# Mutational analysis of a minibinder against dTTP/UTP pyrophosphatase

The surface that the binder covered on the gammaproteobacterial dTTP/UTP pyrophosphatase had two adjoining parts. A loop and the helix after it presented aromatic and acidic side chains, while an exposed β-strand edge offered backbone hydrogen bonds and valines flanked by charged residues.

Target sequence: MRAALYLNSESSRRQALLGQLGVAFVPISAAIDETWNGFETPAYYVERLALEKAQAGWRSIAQRDPLPVLGADTAVVLEGTILGKPSGPSDAVNMLAALSGRHHDVYTAVALVEPSSASHRSRVNVTRVTLRAIAAWERQAYVATGEPFGKAGAYAIQGLAAAFIEGIEGSYSGVMGLPLYETAELLRAAGIEILAAAPHAFATKF

Starting binder sequence (80 residues): MARSDEDDEEFARRFREFLEANGLPADPETLRRLFNRFYLGWKIEKAGEYGSYDVDKDYDDPEYRRIAAERFGVPLEALR

In silico complex, binder last:
């Protein structure tokens, strides 16, 4: 099947999530400066980065194969502070201690850049995540699994940290890094069909 | 009920700090481009909201133009 869009992301989670929608896509990697400017609100920050990633991706392919480009960004926010990826085991333990026994919000933005007009659309999902109290020995043991590394806020909802999550209010896929409802809405607005796949295409799945 | 003047002043102060930190002018073009998006993000944070936001629809709050005109001294028609 011919690709319908590019995804500018090296995240295996985002690639897998986009694959769940059944659209043909090609992952690409065009880097941007992800520095938080200090006075940005979290929603503004993630939307800006999602858009800049989509635009950087678009510039990298515009002369070869002008298809839409999707970008995304995720921030874990506790009391107005953005928690990044842990720099090491001690940092991961400290992040988990800060998140323990309270709620925090996960902001994920998605942006789609159209090739012909350079127009763009963006959506932001904010999901509230509630963690139970996590004992000190549990934080140490969880960090020792290696699961926290490479993850904003030092946890992965789809992994062992699910045992600490009392509940969420919002989008599970948003917490993972690509909110599928918002992504599908962007694709539909761009004329990319996810449910119009021919029945024989699904029926020949073995 | 109407939004408080204290909230509008707090937002305007934060937006000015953002502009200054980024070397951006507080002129009508910059306000048209950035103010609405920044305003919605501030409202989400201030109210502790969560949900799904369409950047163009949910960020297109007509009241941002009034706040911008009042707090930044630009003509309202310059923001349309």
């Amino acid at each position: 099947m011919r690709a319908a869009l590019y995804l500018n992301s090296e995240s295996s989670r985002r690639q897998a999530l986009l694959g769940q929608l059944g659209v043909a896509f090609v992952p690409i990697s065009a880097a941007i400066d992800e520095t938080w400017n200090g006075f940005e609100t979290p929603a503004y920050y993630v939307e800006r980065l999602a858009l800049e990633k989509a635009q950087a991706g678009w510039r990298s392919i515009a002369q070869r194969d002008p298809l839409p480009v999707l970008g995304a960004d995720t921030a874990v926010v506790l009391e107005g502070t953005i928690l990044g990826k842990p720099s090491g085991p001690s940092d991961a333990v400290n992040m988990l201690a800060a998140l323990s026994g309270r709620h925090h919000d996960v902001y994920t933005a998605v942006a789609l850049v159209e090739p012909s007009s350079a127009s763009h659309r963006s959506r932001v999902n904010v999901t509230r995540v509630t963690l139970r109290a996590i004992a000190a020995w549990e934080r140490q043991a969880y960090v020792a699994t290696g699961e926290p590394f490479g993850k904003a806020g030092a946890y992965a909802i789809q992994g062992l940290a699910a045992a600490f999550i009392e509940g969420i209010e919002g989008s599970y896929s948003g917490v993972m890094g690509l909110p599928l409802y918002e992504t599908a809405e962007l694709l539909r607005a761009a004329g990319i069909e996810i449910l119009a796949a021919a029945p024989h295409a699904f029926a020949t799945k073995f | 009920m109407a939004r408080s003047d204290e909230d509008d002043e707090e937002f305007a102060r934060r937006f000015r700090e953002f502009l200054e930190a980024n070397g951006l002018p507080a002129d009508p073009e910059t306000l048209r481009r950035l103010f609405n998006r920044f305003y919605l993000g501030w409202k989400i944070e201030k109210a502790g909201e969560y949900g799904s936001y369409d950047v163009d629809k949910d960020y297109d709050d007509p009241e941002y133009r009034r706040i911008a005109a009042e707090r930044f001294g630009v003509p309202l028609e310059a923001l349309r």

In the starting design, the binder's first two helices lay against target F39, Y44 and their neighbours, and binder R37 formed a salt bridge with target E47. A short binder strand, G51 to Y53, paired with target V124 and V126. All structures and changes in binding described here were predicted computationally, with no laboratory measurement. Each trial mutated the working design, meaning the best design up to that point, and was compared with it.

## Trial 1: E17R + Y50H

E17R + Y50H outperformed the starting design in silico and became the working design. In the binder's first helix, arginine lay against target F39 as glutamate had. In the loop before the binder strand, H50 kept the tyrosine's contact with target V126 and its hydrogen bond to E169, but no longer reached R128.

Elsewhere, binder N22 gained a hydrogen bond to target Y44 and binder I44 reached target V126, while binder F18 left target F39 and E40. A positive charge at position 17 may have suited the nearby target E40, although neither mutation was tested alone.

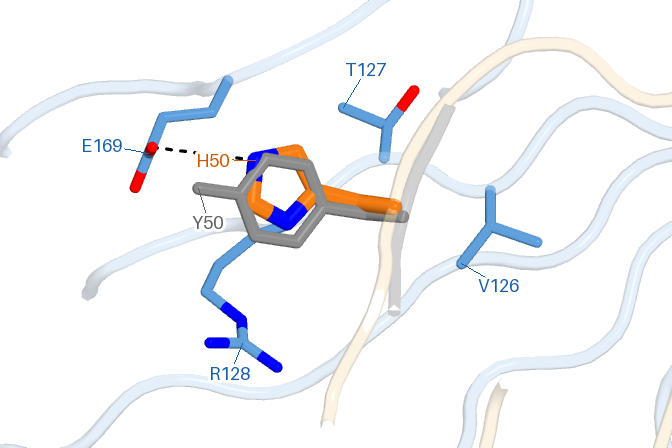
Y50H beside target V126, R128 and E169, with the old side chain in gray, the new one in orange and target residues in blue. Here and below, any dashes link polar atoms that lie close in one sampled model; the text counts only contacts that most of the models share.

## Trial 2: F38Q + S52D + Y53V

F38Q + S52D + Y53V came out far behind in the prediction and was discarded. The variant could not be placed reliably on the target, so only the earlier contacts offered clues. Binder F38 had rested on target T41, Y53 had covered target V126, and S52 had hydrogen-bonded to target R123 and E182. A serine hydroxyl can serve both partners, whereas aspartate might have repelled E182. Removing both aromatic rings may have added to the cost.

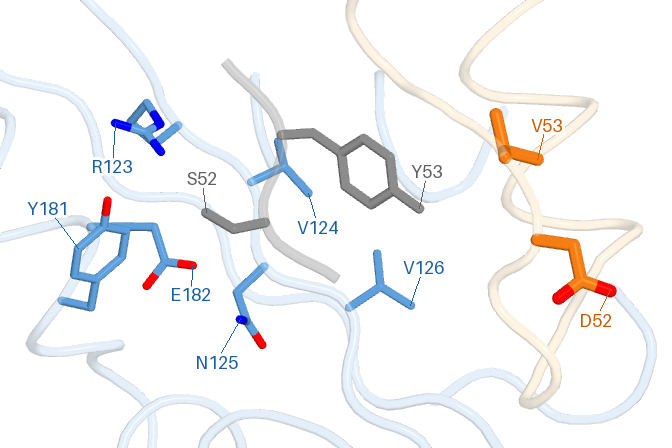
S52D + Y53V laid onto the earlier design's pose, near target R123, V124, V126 and E182.

## Trial 3: H50I + Y59L

H50I + Y59L came out level with the working design, which was retained. Isoleucine gave up the hydrogen bond to target E169 but packed against V126, R128 and E169. Binder position 59 had no stable contact with either side chain. The hydrogen bond at position 50 therefore appeared dispensable, perhaps because nonpolar packing compensated.

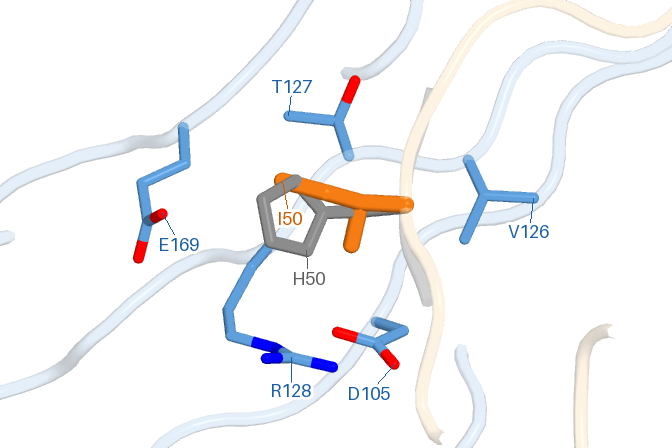
H50I among target V126, T127, R128 and E169.

## Trial 4: R3L + R17E + E49A

With R3L + R17E + E49A, the modelled interface deteriorated, and the mutations were dropped. Binder position 3 lay outside the interface, position 49 only grazed the target, and E17 still met target F39. Binder F18 regained target F39 and E40, while N22 lost its hydrogen bond to target Y44, partly reversing Trial 1. These shifts did not reveal which mutation was responsible.

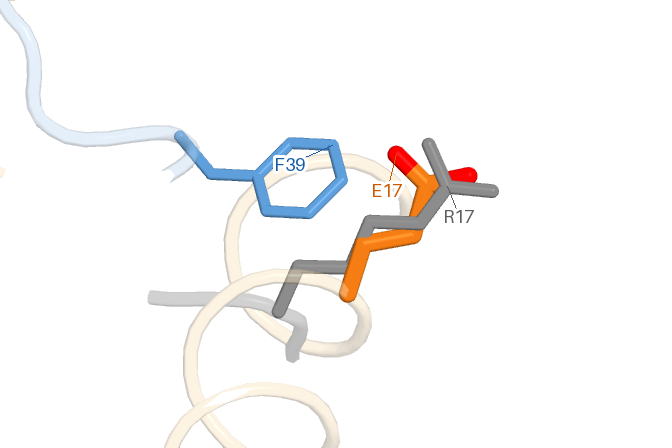
R17E next to target F39.

## Trial 5: R37G + E45R + D56I

R37G + E45R + D56I underperformed heavily in silico and was set aside. No dependable binding mode emerged. In the binder's second helix, R37 had lain along target Y44 and paired with E47, and E45 had touched target P42. Binder D56 had made no lasting contact. Glycine removes the salt-bridging side chain and tends to destabilise helices, making R37G a plausible, though unisolated, cause.

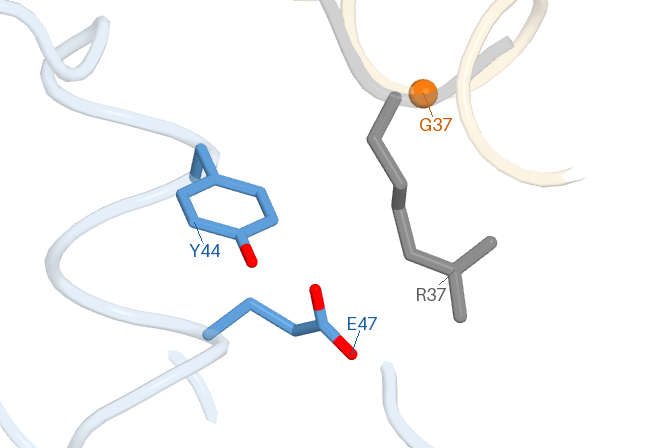
R37G laid onto the earlier design's pose, with target Y44 and E47.

## Trial 6: R37L + E45D

R37L + E45D fell far behind in the prediction and was not kept. The binder's position on the target became uncertain. Leucine favours helices and could in principle cover target Y44, but it cannot form a salt bridge with E47. This suggested that hydrophobicity was insufficient at binder position 37, although the shorter, less helix-friendly aspartate at 45 could also have contributed.

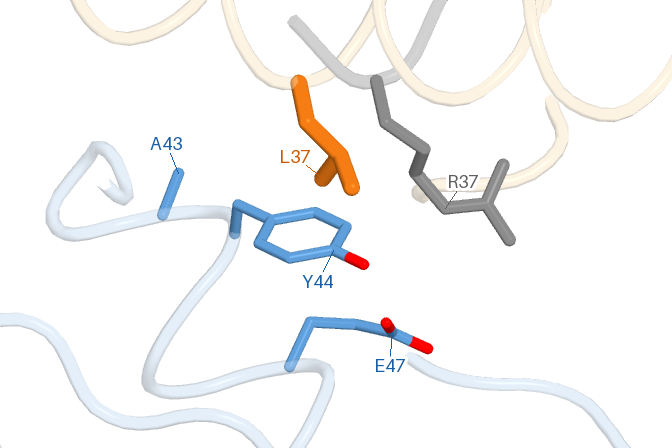
R37L with target A43, Y44 and E47.

## Trial 7: Y53I + D56E

The modelled interface deteriorated sharply with Y53I + D56E, so the working design stood. Binder I53 preserved the backbone hydrogen bond to target V124, but its side chain packed against V124 instead of V126. Binder E56 came close to target E47, where the shorter aspartate had made no persistent contact. Repulsion between these carboxylates and reduced cover of V126 were both reasonable explanations.

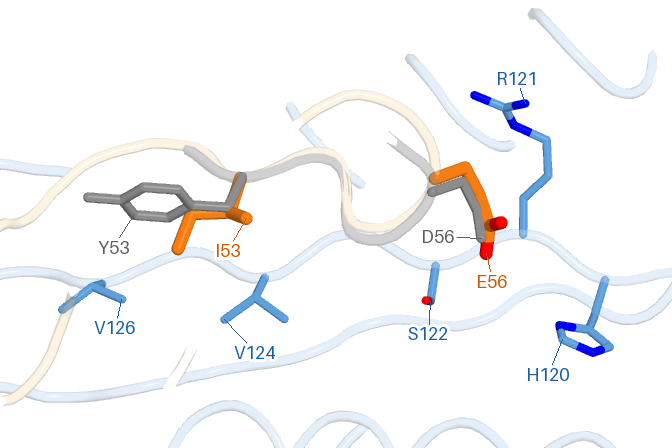
Y53I + D56E alongside target S122, V124 and V126.

## Trial 8: R17Y + E45H

R17Y + E45H underperformed by a wide margin in silico and was rejected. Binder R17 had contacted target F39, and E45 had contacted target P42, but the new complex was too uncertain to show what replaced them. Like the earlier mutations of E45, this one came with another change, leaving the glutamate's importance likely but unproven.

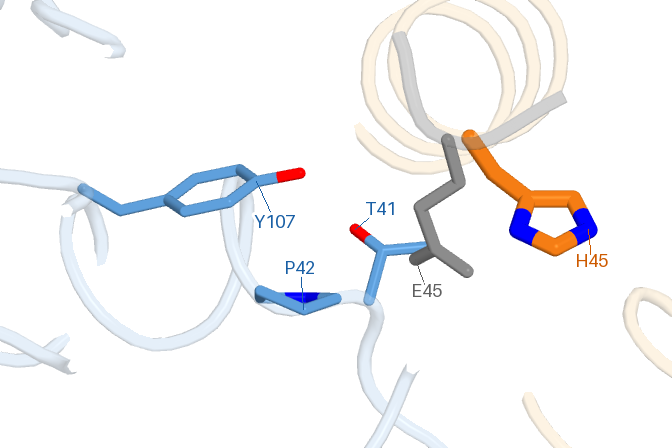
E45H laid onto the earlier design's pose, near target T41, P42 and Y107.

## Trial 9: L34Y + G51Y + S52L

L34Y + G51Y + S52L came out far behind in the prediction and was abandoned. No credible docked arrangement was found. Binder L34 had packed against target Y44, G51 had paired with the backbone of target V126, and S52 had bridged target R123 and E182. The tyrosines may have crowded closely fitting sites, and leucine has no hydroxyl with which to reproduce the serine's hydrogen bonds.

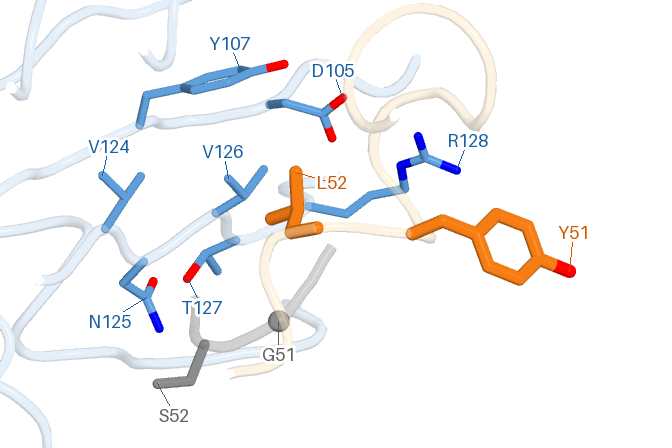
G51Y + S52L laid onto the earlier design's pose, along target V124, N125 and V126.

## Trial 10: W42F + V55P

With W42F + V55P, the modelled interface improved, and both mutations entered the working design. Binder position 42 only brushed target T41 with either ring. P55 kept the valine's contact with target E47 but gave up S122 and V124, so the contacts did not explain the gain. Proline restricts the backbone and may have steadied the loop following the binder strand.

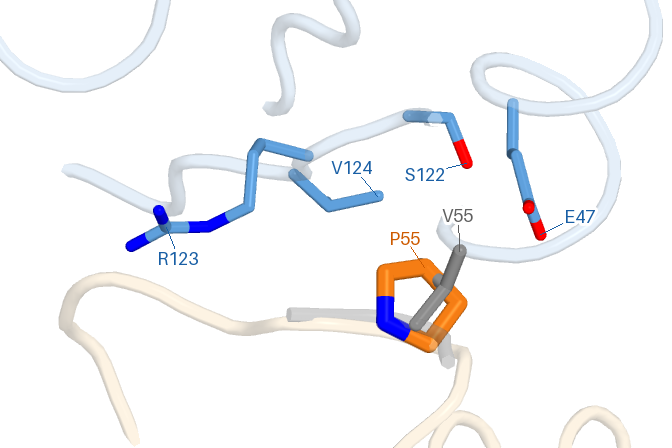
V55P near target E47, S122, R123 and V124.

## Trial 11: D8L + N36D + H50V

D8L + N36D + H50V came out ahead in the prediction and was carried forward. Binder V50 lost the hydrogen bond to target E169 but packed against T127 and R128 as well as V126 and E169. Binder S52 added packing against target E182, while N22 lost its hydrogen bond to target Y44.

A compact, β-branched valine plausibly fitted well against the target strand. Binder positions 8 and 36 made no stable contacts, but indirect effects through their helices could not be excluded.

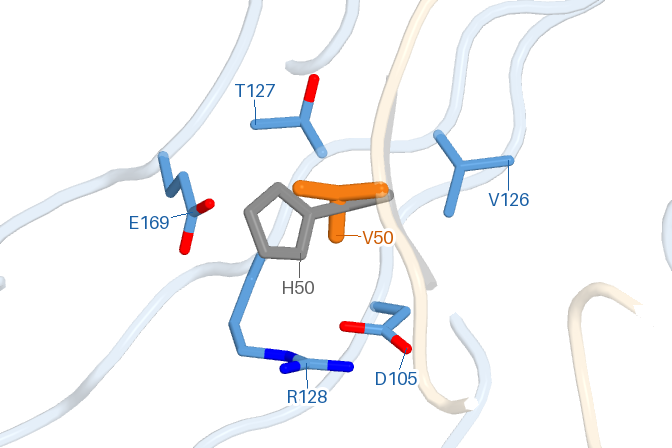
H50V among target V126, T127, R128 and E169.

## Trial 12: R17K + R37Y

R17K + R37Y greatly underperformed in silico and was discarded. The binder had no well-defined placement. Lysine preserved the charge of position 17, previously beside target F39, whereas tyrosine removed the charge that had paired with target E47. Together with the glycine and leucine variants, this pointed to a need for the R37 salt bridge, although R37 was never mutated alone.

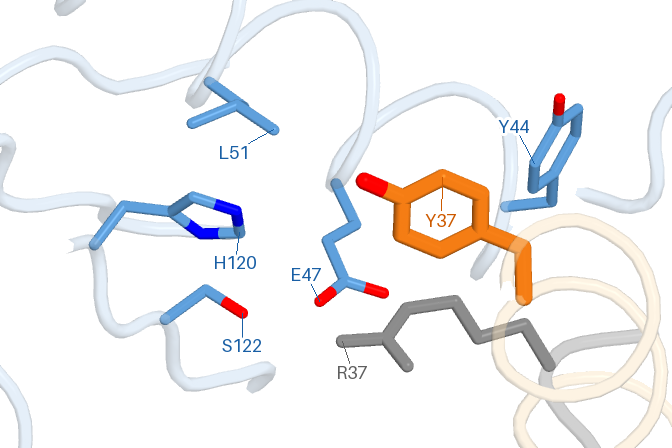
R37Y with target Y44, E47 and L51.

## Trial 13: F38Q + I44W

F38Q + I44W caused a large deterioration of the modelled interface and was not adopted. Where binder F38 had rested on target T41, glutamine hydrogen-bonded to that residue's backbone and side chain and touched target Y44. Binder I44 had packed against target Y107 and V126, but tryptophan only skimmed V126, and binder Y53 shifted from V126 to target A43 and V124. The bulky indole may have disrupted this hydrophobic cluster, at a cost that the new hydrogen bonds did not repay.

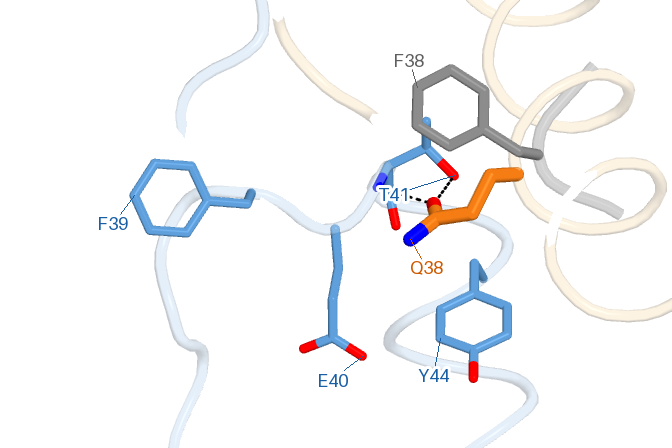
F38Q beside target F39, E40, T41 and Y44.

## Trial 14: V50Y + P55H

V50Y + P55H finished far behind in the prediction, leaving the working design unchanged. Binder Y50 retained target V126, R128 and E169 but lost T127. H55 made only glancing contact with target E47 and S122, where proline had packed against E47, and binder I44 lost target V126. Either a poorer fit at position 50 or a looser loop at 55 could have accounted for the result.

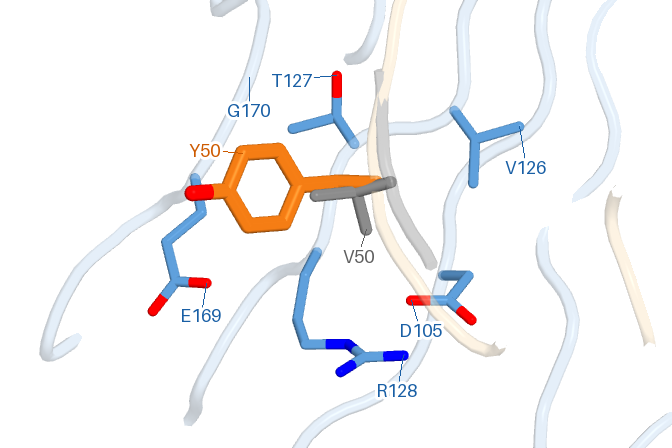
V50Y near target V126, T127, R128, E169 and G170.

## Trial 15: G41Y + Y53F

G41Y + Y53F underperformed severely in silico and was dropped. No trustworthy complex was obtained. Binder G41 had lain just within reach of target T41 and A43, where a tyrosine might have wedged the helices apart. Y53F removed only a hydroxyl from the ring covering target V126 and seemed the milder change, but the effects were not separated.

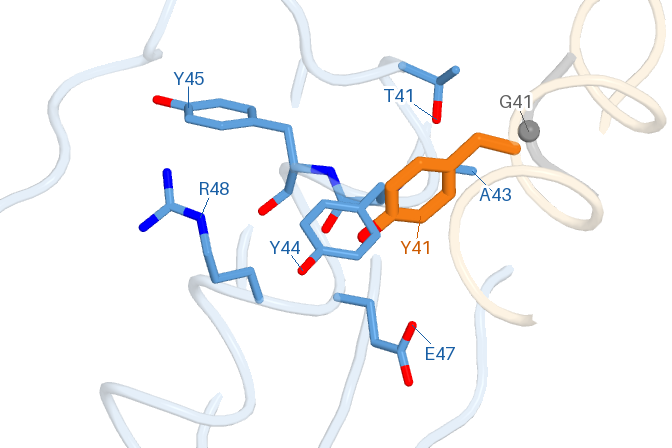
G41Y laid onto the earlier design's pose, facing target T41, A43, Y44 and E47.

## Trial 16: R17E + K46R + V50Y

R17E + K46R + V50Y roughly matched the working design in silico and did not replace it. Binder E17 still touched target F39, and position 46 remained outside the interface. Y50 exchanged contact with target T127 for a hydrogen bond to E169.

Tyrosine was thus tolerated here, which made P55H the likelier cause of the decline in Trial 14. The tolerance of R17E likewise argued against a strict charge requirement at position 17.

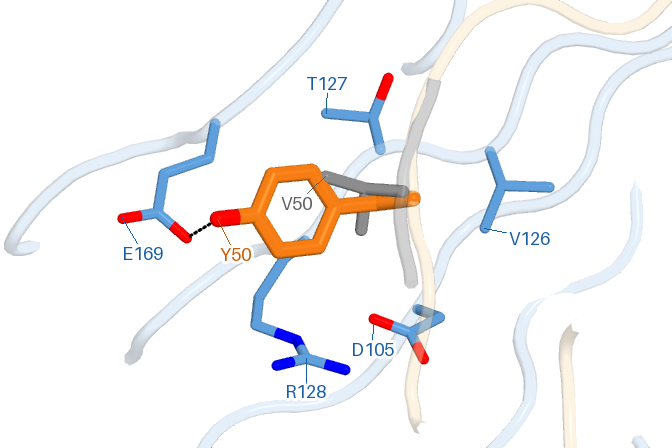
V50Y with target D105, V126, T127, R128 and E169.

## The resulting design and the target's preferences

The best design overall was that of Trial 11, which differed from the start by D8L + E17R + N36D + W42F + Y50V + V55P. It came out far ahead of the starting design in the prediction, with a confidently modelled interface.

Final binder sequence: MARSDEDLEEFARRFRRFLEANGLPADPETLRRLFDRFYLGFKIEKAGEVGSYDPDKDYDDPEYRRIAAERFGVPLEALR

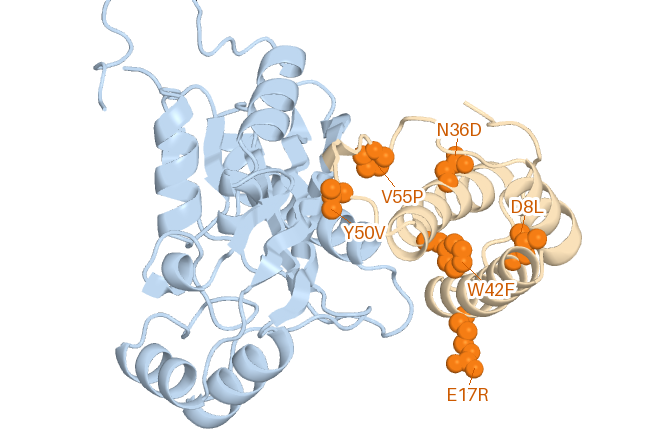
The final complex, with the target in pale blue, the binder in pale orange and side chains that differ from the start as orange spheres.

Because every trial combined mutations, the preferences of individual positions remained inferences. Against the target's loop and helix, the predictions favoured binder R37 paired with target E47, and hydrophobic F18, A21, L34 and F38 covering target F39 to Y44. They also supported keeping binder E45 and a minimal residue at position 41.

Along the target's strand edge, they favoured backbone pairing through binder G51 and Y53, a small hydroxyl at 52 between target R123 and E182, and binder I44 and the Y53 ring against target V126. Binder position 50 accepted several side chains, with valine in the best design, and proline suited the loop at 55.

The predictions disfavoured variants that removed the positive charge at binder position 37, added bulk at 41, 44 or 51, replaced S52 with an acidic or hydrophobic residue, or brought a carboxylate close to target E47.